# Mutational analysis of a nanobody designed against a GIY-YIG domain-containing protein

Target, a bacterial GIY-YIG domain-containing protein: MDKSAIKKAYKHTKQPMGVYRIRNSQNDKVFIGFATDLPARFNRHKAELKFGSHRNSELQGIWNSFGESAFEFEILDVLDHEKNTQASPVEELHVLAEMWFQKLKKTGDSIVYLKNG

Starting nanobody and first template, numbered sequentially: QVQLQESGGGLVQPGGSLRLSCAASGDISSVDRFGWYRQAPGHQRELVAVKLRADYEFYTESVKGRFTISRDNARKMVYLQMNSLKPEDTAVYYCNAARYKDYSDDFDLERYWGQGTQVTVSS

Structure prediction before any mutation:
């Protein structure tokens, strides 16, 4: 691995943040969210759904009905937050997620924003 | 608690330019972001541009390279410079100010809107 590839990998392995979707392969329902730590957020969603404690009752209901194997967790966009900006990562992520929601709504997908998390 | 008033809309030919202005007043020190949205007849209101802090801006794909959001803190003004205008840009343009109620990972935002200004791009 050359120096450029190592430098790029180091940047991306440090808590990737971005916009994601949770989709059910057996219907057209899509859930959109954002996170400052994408791997941790995916793990939290899966843990809560498996134990029946997820805050989004619609997502929990669909999970219970279709089972884990029907679901795909996908990163839509990664935010490269620059340390010297005045905006917090959450502010940037919120704008990015709003733009992705707007983009996906135009394709006719049934989309729900995830709240609190 | 935040009041916004847009101006600068009008009729322009394709390829032309307009500069929209938004005068902000009230408790603007608590505002976390300013933005411009637009709504064409028969469509949902859509985000056009957002200005968070002096160096951070977002643009919807259809306006990148043509529109520039800027801000004059001394005059309490937000601007949208619109170049290379197309008929598809025809809409009512709204200035938006927003404040986060909560910095958690969700969409918890308090918004303030202007009354809108009409932009019509027609040959």
């Amino acid at each position: 691995m050359d120096k450029s590839a190592i430098k790029k990998a180091y940047k991306h392995t440090k808590q990737p943040m971005g916009v994601y979707r949770i989709r059910n392969s057996q219907n057209d329902k899509v859930f959109i969210g954002f996170a400052t730590d994408l791997p941790a957020r995916f793990n939290r969603h899966k843990a809560e759904l498996k134990f029946g404690s997820h805050r989004n009752s619609e997502l929990q209901g669909i999970w219970n009905s279709f089972g884990e194997s029907a679901f795909e967790f996908e990163i839509l966009d990664v935010l490269d937050h620059e340390k010297n900006t005045q905006a917090s990562p959450v502010e940037e992520l919120h704008v990015l997620a709003e733009m992705w929601f707007q983009k996906l709504k135009k394709t006719g997908d049934s989309i729900v924003y995830l709240k609190n998390g | 608690q935040v009041q916004l008033q847009e101006s600068g809309g009008g009729l322009v030919q394709p390829g032309g330019s307009l500069r929209l202005s938004c005068a902000a007043s009230g408790d603007i020190s608590s505002v976390d972001r300013f933005g411009w949205y637009r709504q064409a007849p028969g469509h949902q209101r859509e985000l056009v541009a957002v200005k968070l802090r002096a160096d951070y801006e977002f643009y919807t794909e259809s306006v990148k390279g043509r529109f520039t959001i800027s801000r004059d803190n001394a005059r309490k003004m937000v601007y949208l410079q619109m170049n290379s205008l197309k008929p598809e840009d025809t809409a009512v343009y709204y200035c938006n100010a927003a404040r986060y109620k909560d910095y958690s990972d969700d969409f918890d935002l308090e918004r303030y809107w202007g009354q809108g200004t009409q932009v019509t791009v027609s040959s």

All structures were modelled, and every statement about binding is a prediction drawn from those models rather than a measurement.

## Leu52→Asp/Asp106→Gly/Leu109→Arg

This triple mutation of the nanobody was predicted to diminish binding severely. In the template, Leu52 in CDR2 lay against target Ala87, Glu91 and Glu92, while Asp106 and Leu109 in CDR3 met target Lys115 and His94, respectively. The variant could not be placed reliably. A carboxylate beside two glutamates may have been repelled, although no mutation was isolated.

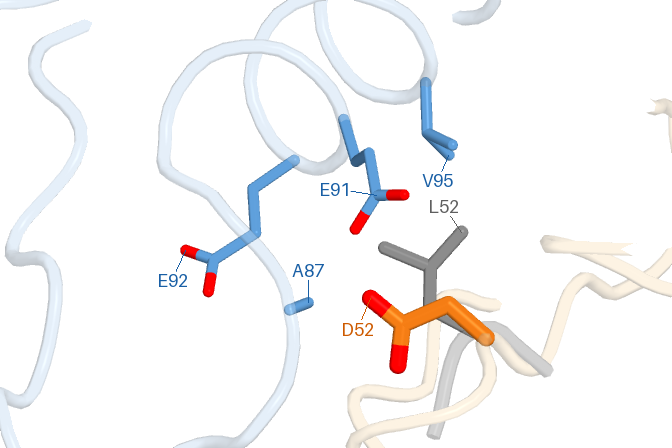
Leu52→Asp overlaid on the template's pose near target Ala87, Glu91, Glu92 and Val95, with the old side chain gray, the new one orange and target residues blue. These views use one predicted model apiece and draw its polar contacts as dashes; the text goes by what most predictions agree on, which may be fewer bonds.

## Tyr56→Leu

Predicted affinity increased with Tyr56→Leu, and this CDR2 variant became the template. Tyrosine had both packed against and hydrogen-bonded to target Glu92, whereas leucine kept only the packing. Elsewhere, nanobody Ala54 gained contact with target Gln86, and nanobody Leu47 parted from target Met99. The hydrogen bond was apparently dispensable, but the contacts did not clearly explain the gain.

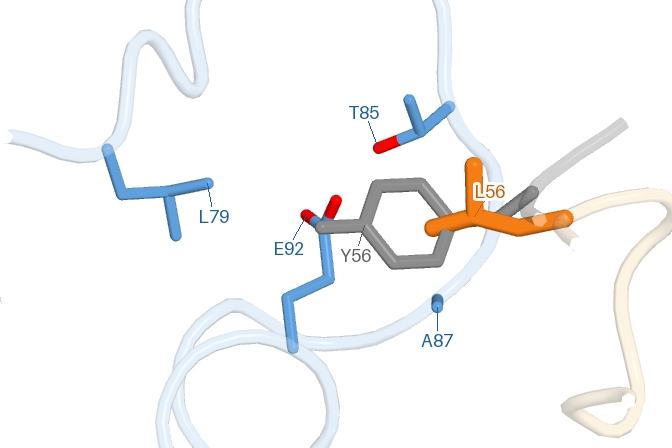
Tyr56→Leu beside target Leu79, Thr85, Ala87 and Glu92.

## Leu52→Arg

The Leu52→Arg variant was predicted to bind far worse. Leucine had rested against target Glu91 and Glu92, and arginine yielded no dependable complex despite its complementary charge. This suggested that the site favored a compact nonpolar group against the aliphatic portions of the glutamates.

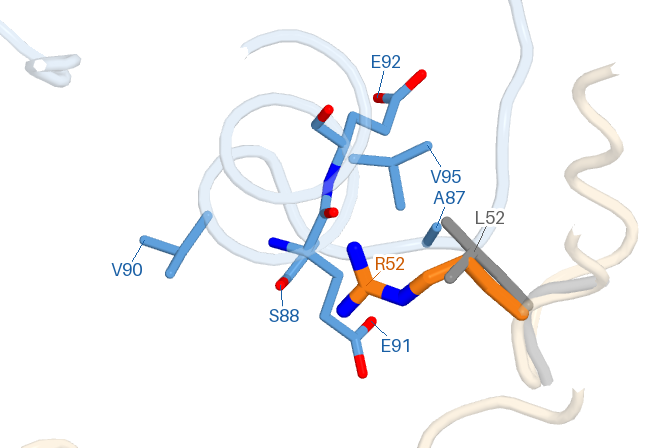
Leu52→Arg superposed on the template's pose, near target Ala87, Glu91, Glu92 and Val95.

## Arg33→Lys

Arg33→Lys in CDR1 was expected to reduce affinity sharply. Arginine had formed a salt bridge with target Glu98, and the variant had no well-defined binding orientation. Because the charge was conserved, the shape or broader hydrogen bonding of the guanidinium group may have mattered in this template.

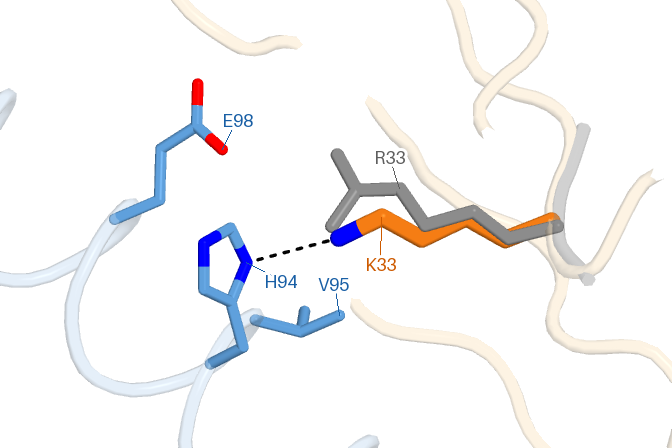
Arg33→Lys with target His94, Val95 and Glu98.

## Ala54→Gly/Leu56→Arg

This CDR2 pair was predicted to boost binding and was carried forward. Arg56 preserved the packing against target Glu92 and added a salt bridge to it. Gly54 only grazed target Gln86, where alanine had contacted both Gln86 and Ala87. Nanobody Leu47 regained target Met99, while nanobody Asp105 lost a backbone hydrogen bond to target Asn116. The new charge pair was a plausible benefit, but glycine's contribution could not be separated.

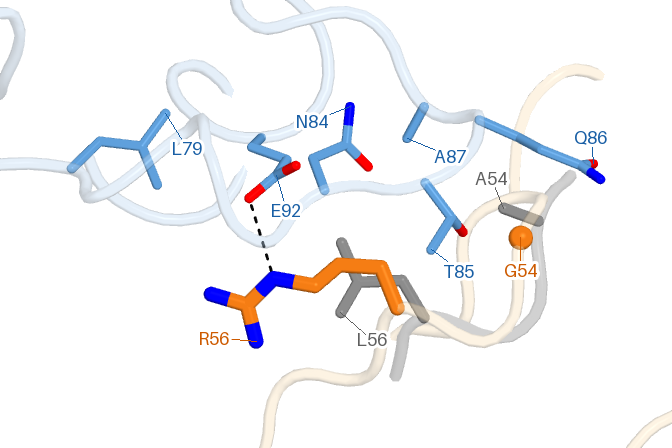
Ala54→Gly/Leu56→Arg near target Gln86, Ala87 and Glu92.

## Arg56→Tyr

Predicted affinity decreased when Arg56→Tyr restored the original residue. Tyrosine still lay against target Glu92 but could not form the salt bridge, and nanobody Tyr100 lost its hydrogen bond to target His94. This single mutation supported the inference that a cation suited position 56, and arginine was retained.

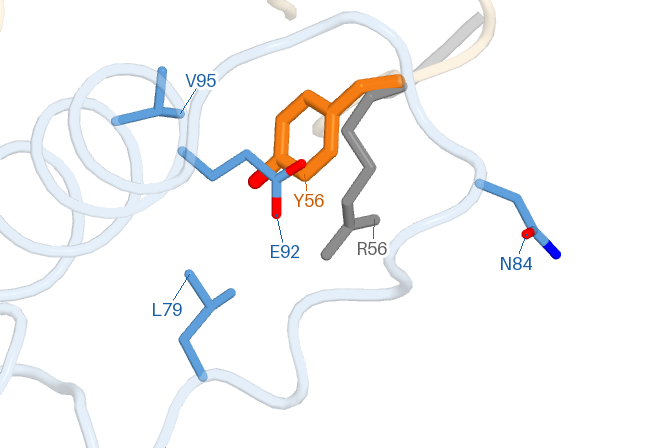
Arg56→Tyr among target Leu79, Asn84, Glu92 and Val95.

## Arg33→Tyr/Leu52→Tyr/Arg56→Lys

Together, these mutations were expected to reduce affinity greatly, and no credible complex emerged. Nanobody Arg33 and Arg56 had paired with target Glu98 and Glu92, respectively, while Leu52 had fitted among target Ala87, Glu91, Glu92 and Val95. Lost charge at position 33 or crowding at 52 could have contributed, and an effect of Lys56 was not excluded.

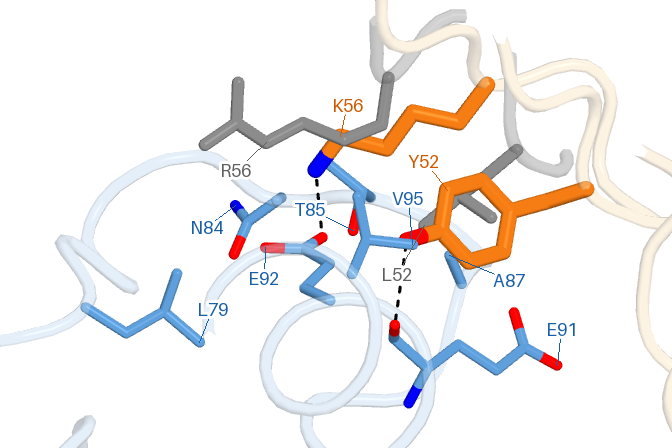
Leu52→Tyr/Arg56→Lys near target Ala87, Glu91, Glu92 and Val95.

## Phe34→Met/Tyr103→Pro/Phe107→Tyr

Predicted affinity was essentially unchanged in this variant, so the template was kept. Nanobody residue 34 made no persistent target contact in either form, and Pro103 gave up tyrosine's packing against target Glu91. In CDR3, Tyr107 exchanged target Phe34 for Val90 and Asn116, stayed against His94 and hydrogen-bonded to it through the backbone.

The nanobody's Gly54 backbone also bonded to target Gln86, but its Phe58 left target Leu96 and its Tyr100 lost the bond to target His94. Gains and losses may have cancelled.

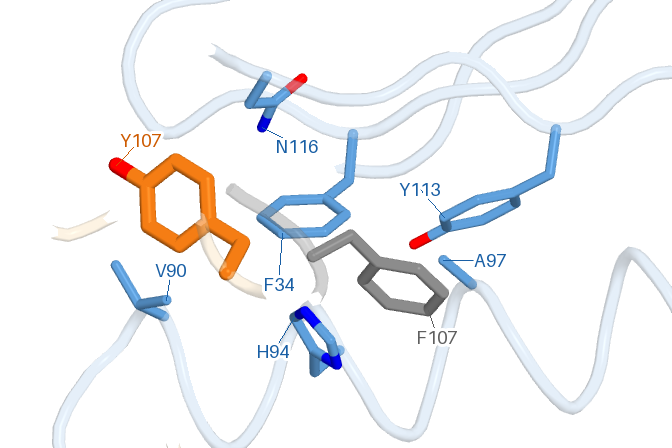
Phe107→Tyr with target Phe34, Val90, His94, Tyr113 and Asn116.

## Leu52→Gly/Arg53→Ser

This double mutation was predicted to diminish binding drastically. It removed the leucine lodged among target Ala87, Glu91, Glu92 and Val95, together with an arginine that touched target Gln86 and paired with Glu91. The variant's position on the target was uncertain, possibly because such small residues left the CDR2 contact surface unfilled.

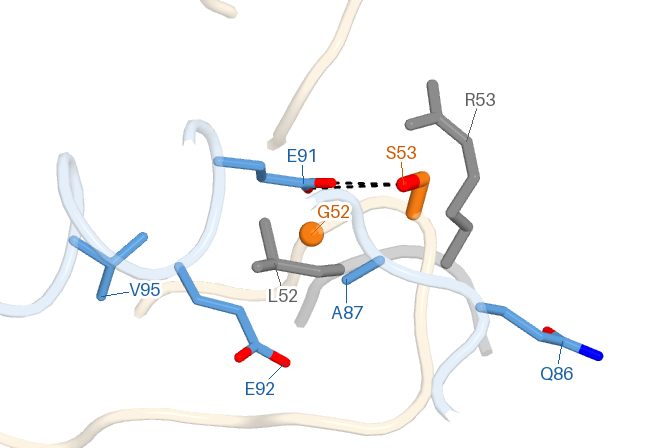
Leu52→Gly/Arg53→Ser facing target Gln86, Ala87, Glu91, Glu92 and Val95.

## Tyr103→His/Asp105→Ala/Arg111→Asn

This CDR3 variant was predicted to bind about as well as the template and was not adopted. His103 lost the contact with target Glu91, Asn111 lost the salt bridge to target Glu98, and nanobody Phe58 left target Leu96. Ala105 settled against target Asn116, which aspartate had only brushed. Nanobody Tyr103 and Arg111 therefore seemed replaceable, unless the alanine compensated for them.

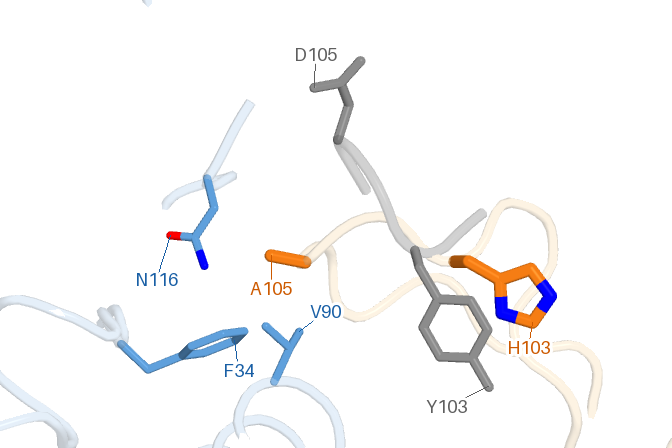
Tyr103→His/Asp105→Ala near target Phe34, Val90 and Asn116, with the template overlaid on the variant's pose.

## Arg33→Lys/Tyr100→Arg

The Arg33→Lys/Tyr100→Arg variant was predicted to bind worse. Lys33 maintained the salt bridge to target Glu98 and added a hydrogen bond to His94. In CDR3, Tyr100 had packed against target Glu91 and His94 and bonded to the latter, whereas Arg100 scarcely reached Glu91. Nanobody Tyr103 also lost that glutamate. Lysine could thus supply the charge pair here, and lost aromatic packing may have added to the penalty, although Arg33→Lys alone had been unfavorable in an earlier template.

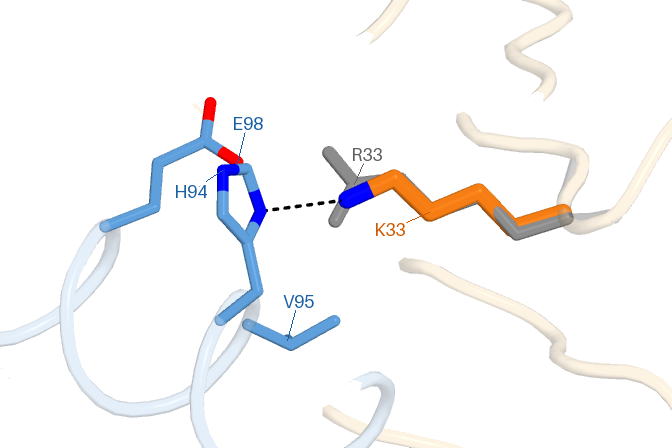
Arg33→Lys beside target His94, Val95 and Glu98.

## Phe58→Gln/Asp106→Lys/Phe107→His

This combination was expected to reduce affinity. Phe58 in CDR2 had covered target Glu92, Val95, Leu96 and Met99, whereas glutamine packed only against Val95 and bonded to the Glu92 backbone. His107 shifted from target Phe34 and His94 to Tyr113, Leu114 and Lys115, bonding to the Leu114 backbone, and residue 106 remained peripheral. Nanobody Glu46 and Arg56 also lost packing against target Gln102 and Glu92, respectively. Poorer coverage of the target helix by the more polar side chains was a likely explanation.

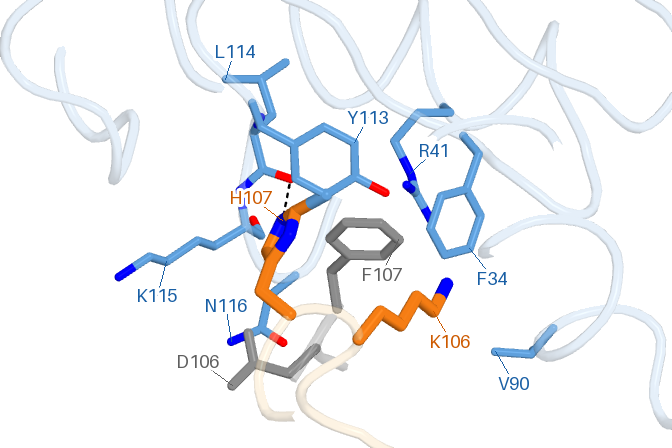
Asp106→Lys/Phe107→His near target Phe34, Tyr113, Leu114, Lys115 and Asn116.

## Tyr103→Pro/Phe107→Tyr/Arg111→Glu

These CDR3 mutations left predicted affinity about the same and were not retained. Pro103 and Glu111 disengaged from target Glu91 and Glu98, respectively. Tyr107 packed against target Val90 instead of Phe34 and His94, and its backbone bonded to His94 as nanobody Tyr100 ceased to. Tolerance of a charge reversal again suggested that the Arg111 salt bridge contributed little.

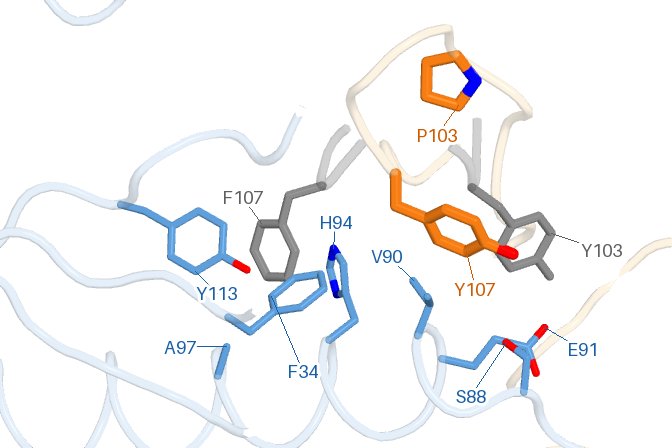
Tyr103→Pro/Phe107→Tyr with target Phe34, Val90, Glu91 and His94.

## Arg53→Asn/Asp108→Asn

No appreciable change in binding was predicted for Arg53→Asn/Asp108→Asn, and the template stood. Asn53 forfeited the salt bridge to target Glu91 and only skimmed Gln86 and Ala87. Nanobody residue 108 had no stable contact before or after, and Tyr100 lost its bond to target His94. The apparent tolerance at position 53 pointed to Leu52 as the costlier loss in Leu52→Gly/Arg53→Ser.

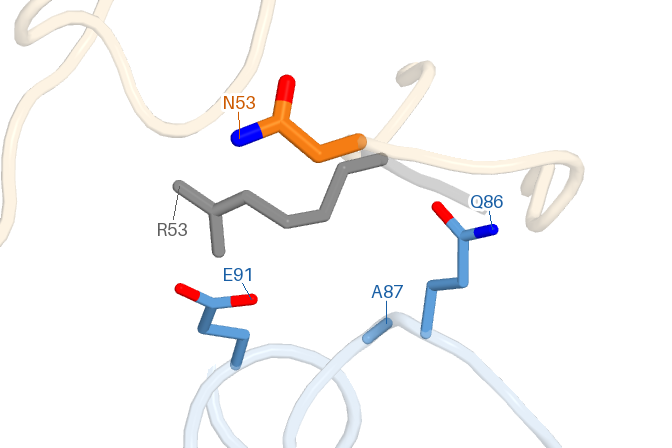
Arg53→Asn beside target Gln86, Ala87 and Glu91.

## Asp32→Asn/Lys101→Tyr/Phe107→Tyr

This triple mutation was expected to enhance affinity, and the variant became the template. In CDR1, Asp32 had held a negative charge close to target Glu91, whereas neutral asparagine hydrogen-bonded to it. Tyr107 kept the packing against target Phe34 and His94, extended it to Val90 and Lys115, and hydrogen-bonded to His94 and Tyr113. Nanobody residue 101 made no lasting contact in either form, while Tyr103 gained target Ser88.

Relief of repulsion and a better-anchored CDR3 may both have helped. Neither was isolated, and the earlier variants containing Phe107→Tyr had shown no net gain.

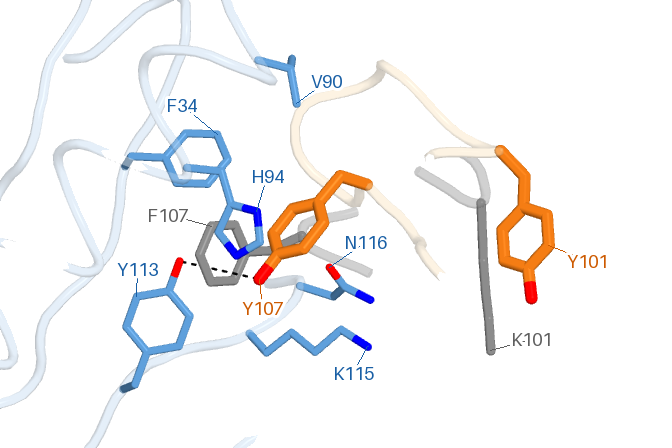
Lys101→Tyr/Phe107→Tyr with target Phe34, Val90, His94, Tyr113 and Lys115, the template overlaid on the variant's pose.

## Phe34→Met/Asp102→Ile/Ser104→Gly

Predicted affinity held roughly level with these mutations, which were not carried forward. Unlike aspartate, Ile102 in CDR3 engaged target Ser88, Val90 and Glu91, but nanobody Tyr103 released Ser88 and Glu91, suggesting that one side chain merely replaced another. Nanobody residue 34 still lacked stable contact, and residue 104 still only grazed target Val90. The backbones of nanobody Arg53 and Asp105 bonded to target Asn84 and Asn116, respectively, while Leu52 lost target Ala87.

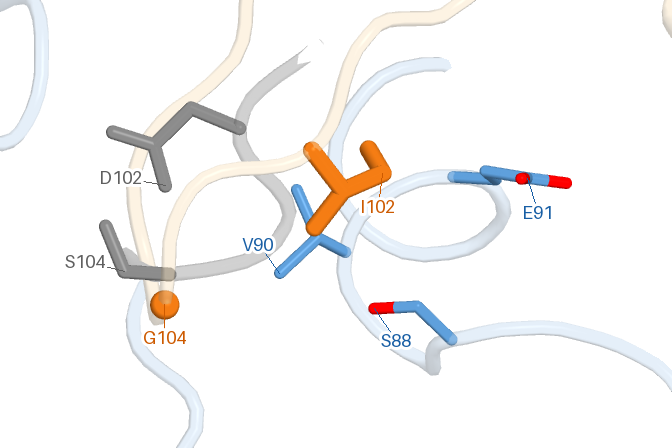
Asp102→Ile/Ser104→Gly near target Ser88, Val90 and Glu91.

## Leu52→Tyr/Ser104→Thr/Asp106→Ala

This variant was predicted to bind much worse and gave no trustworthy arrangement. Ser104 had lightly touched target Val90, Asp106 had rested against target Asn116, and Leu52 had occupied its site among target Ala87, Glu91, Glu92 and Val95. Every variant that replaced Leu52 fared similarly, making that mutation the likeliest cause.

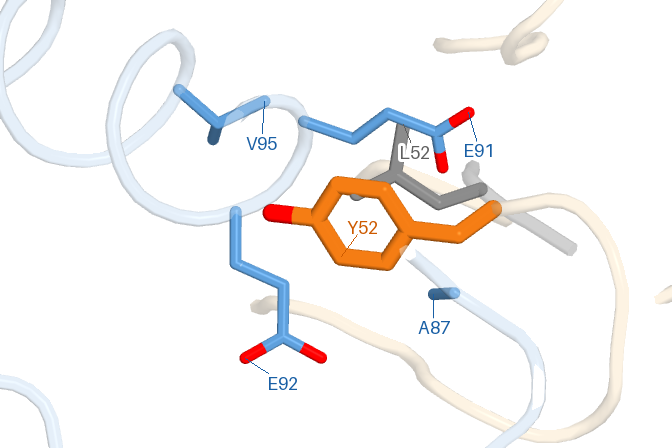
Leu52→Tyr among target Ala87, Glu91, Glu92 and Val95.

## Val50→Phe

Predicted affinity decreased steeply with Val50→Phe in CDR2. Valine had sat directly against target Val95, and the variant could not be positioned with confidence. Since both side chains are hydrophobic, the ring was probably too large for this space.

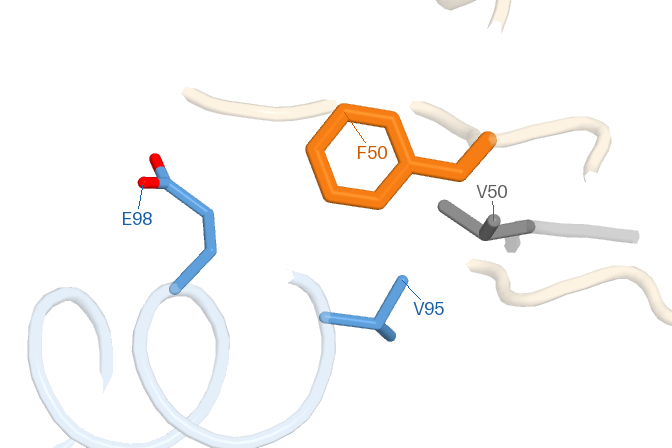
Val50→Phe opposite target Val95 and Glu98.

## Final design and interface preferences

The best design carried Asp32→Asn/Ala54→Gly/Tyr56→Arg/Lys101→Tyr/Phe107→Tyr. Its interface was modelled with confidence, and it was predicted to bind far better than the starting nanobody.

Final sequence: QVQLQESGGGLVQPGGSLRLSCAASGDISSVNRFGWYRQAPGHQRELVAVKLRGDREFYTESVKGRFTISRDNARKMVYLQMNSLKPEDTAVYYCNAARYYDYSDDYDLERYWGQGTQVTVSS

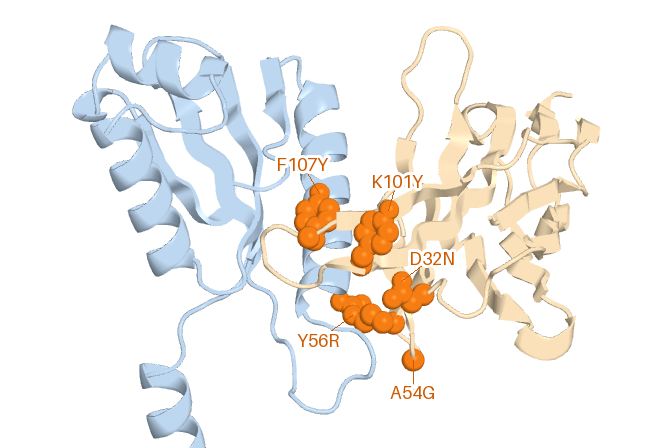
The final complex, with the target pale blue, the nanobody pale orange and side chains differing from the start as orange spheres.

The predictions favored nonpolar coverage of the target helix around His94, Val95 and Met99. On the nanobody, this meant a small valine at 50, leucine at 52 and, on evidence from combined mutations, phenylalanine or tyrosine rings at 58, 100 and 107. The helix's glutamates were best matched by cations or neutral donors: nanobody Arg33 with target Glu98, Arg56 with target Glu92, and Asn32 with target Glu91. Framework Tyr37, Glu46, Leu47 and Thr60 extended the interface along target Glu98 to Lys106 but were never varied, whereas nanobody positions 53, 103 and 111 tolerated the loss of their contacts in some combinations.

The predictions argued against replacing Leu52, enlarging Val50, substituting even lysine for Arg33 and, more tentatively, placing acidic side chains beside target Glu91 and Glu92. Positive charge appeared useful against this acidic helix only where it preserved close packing.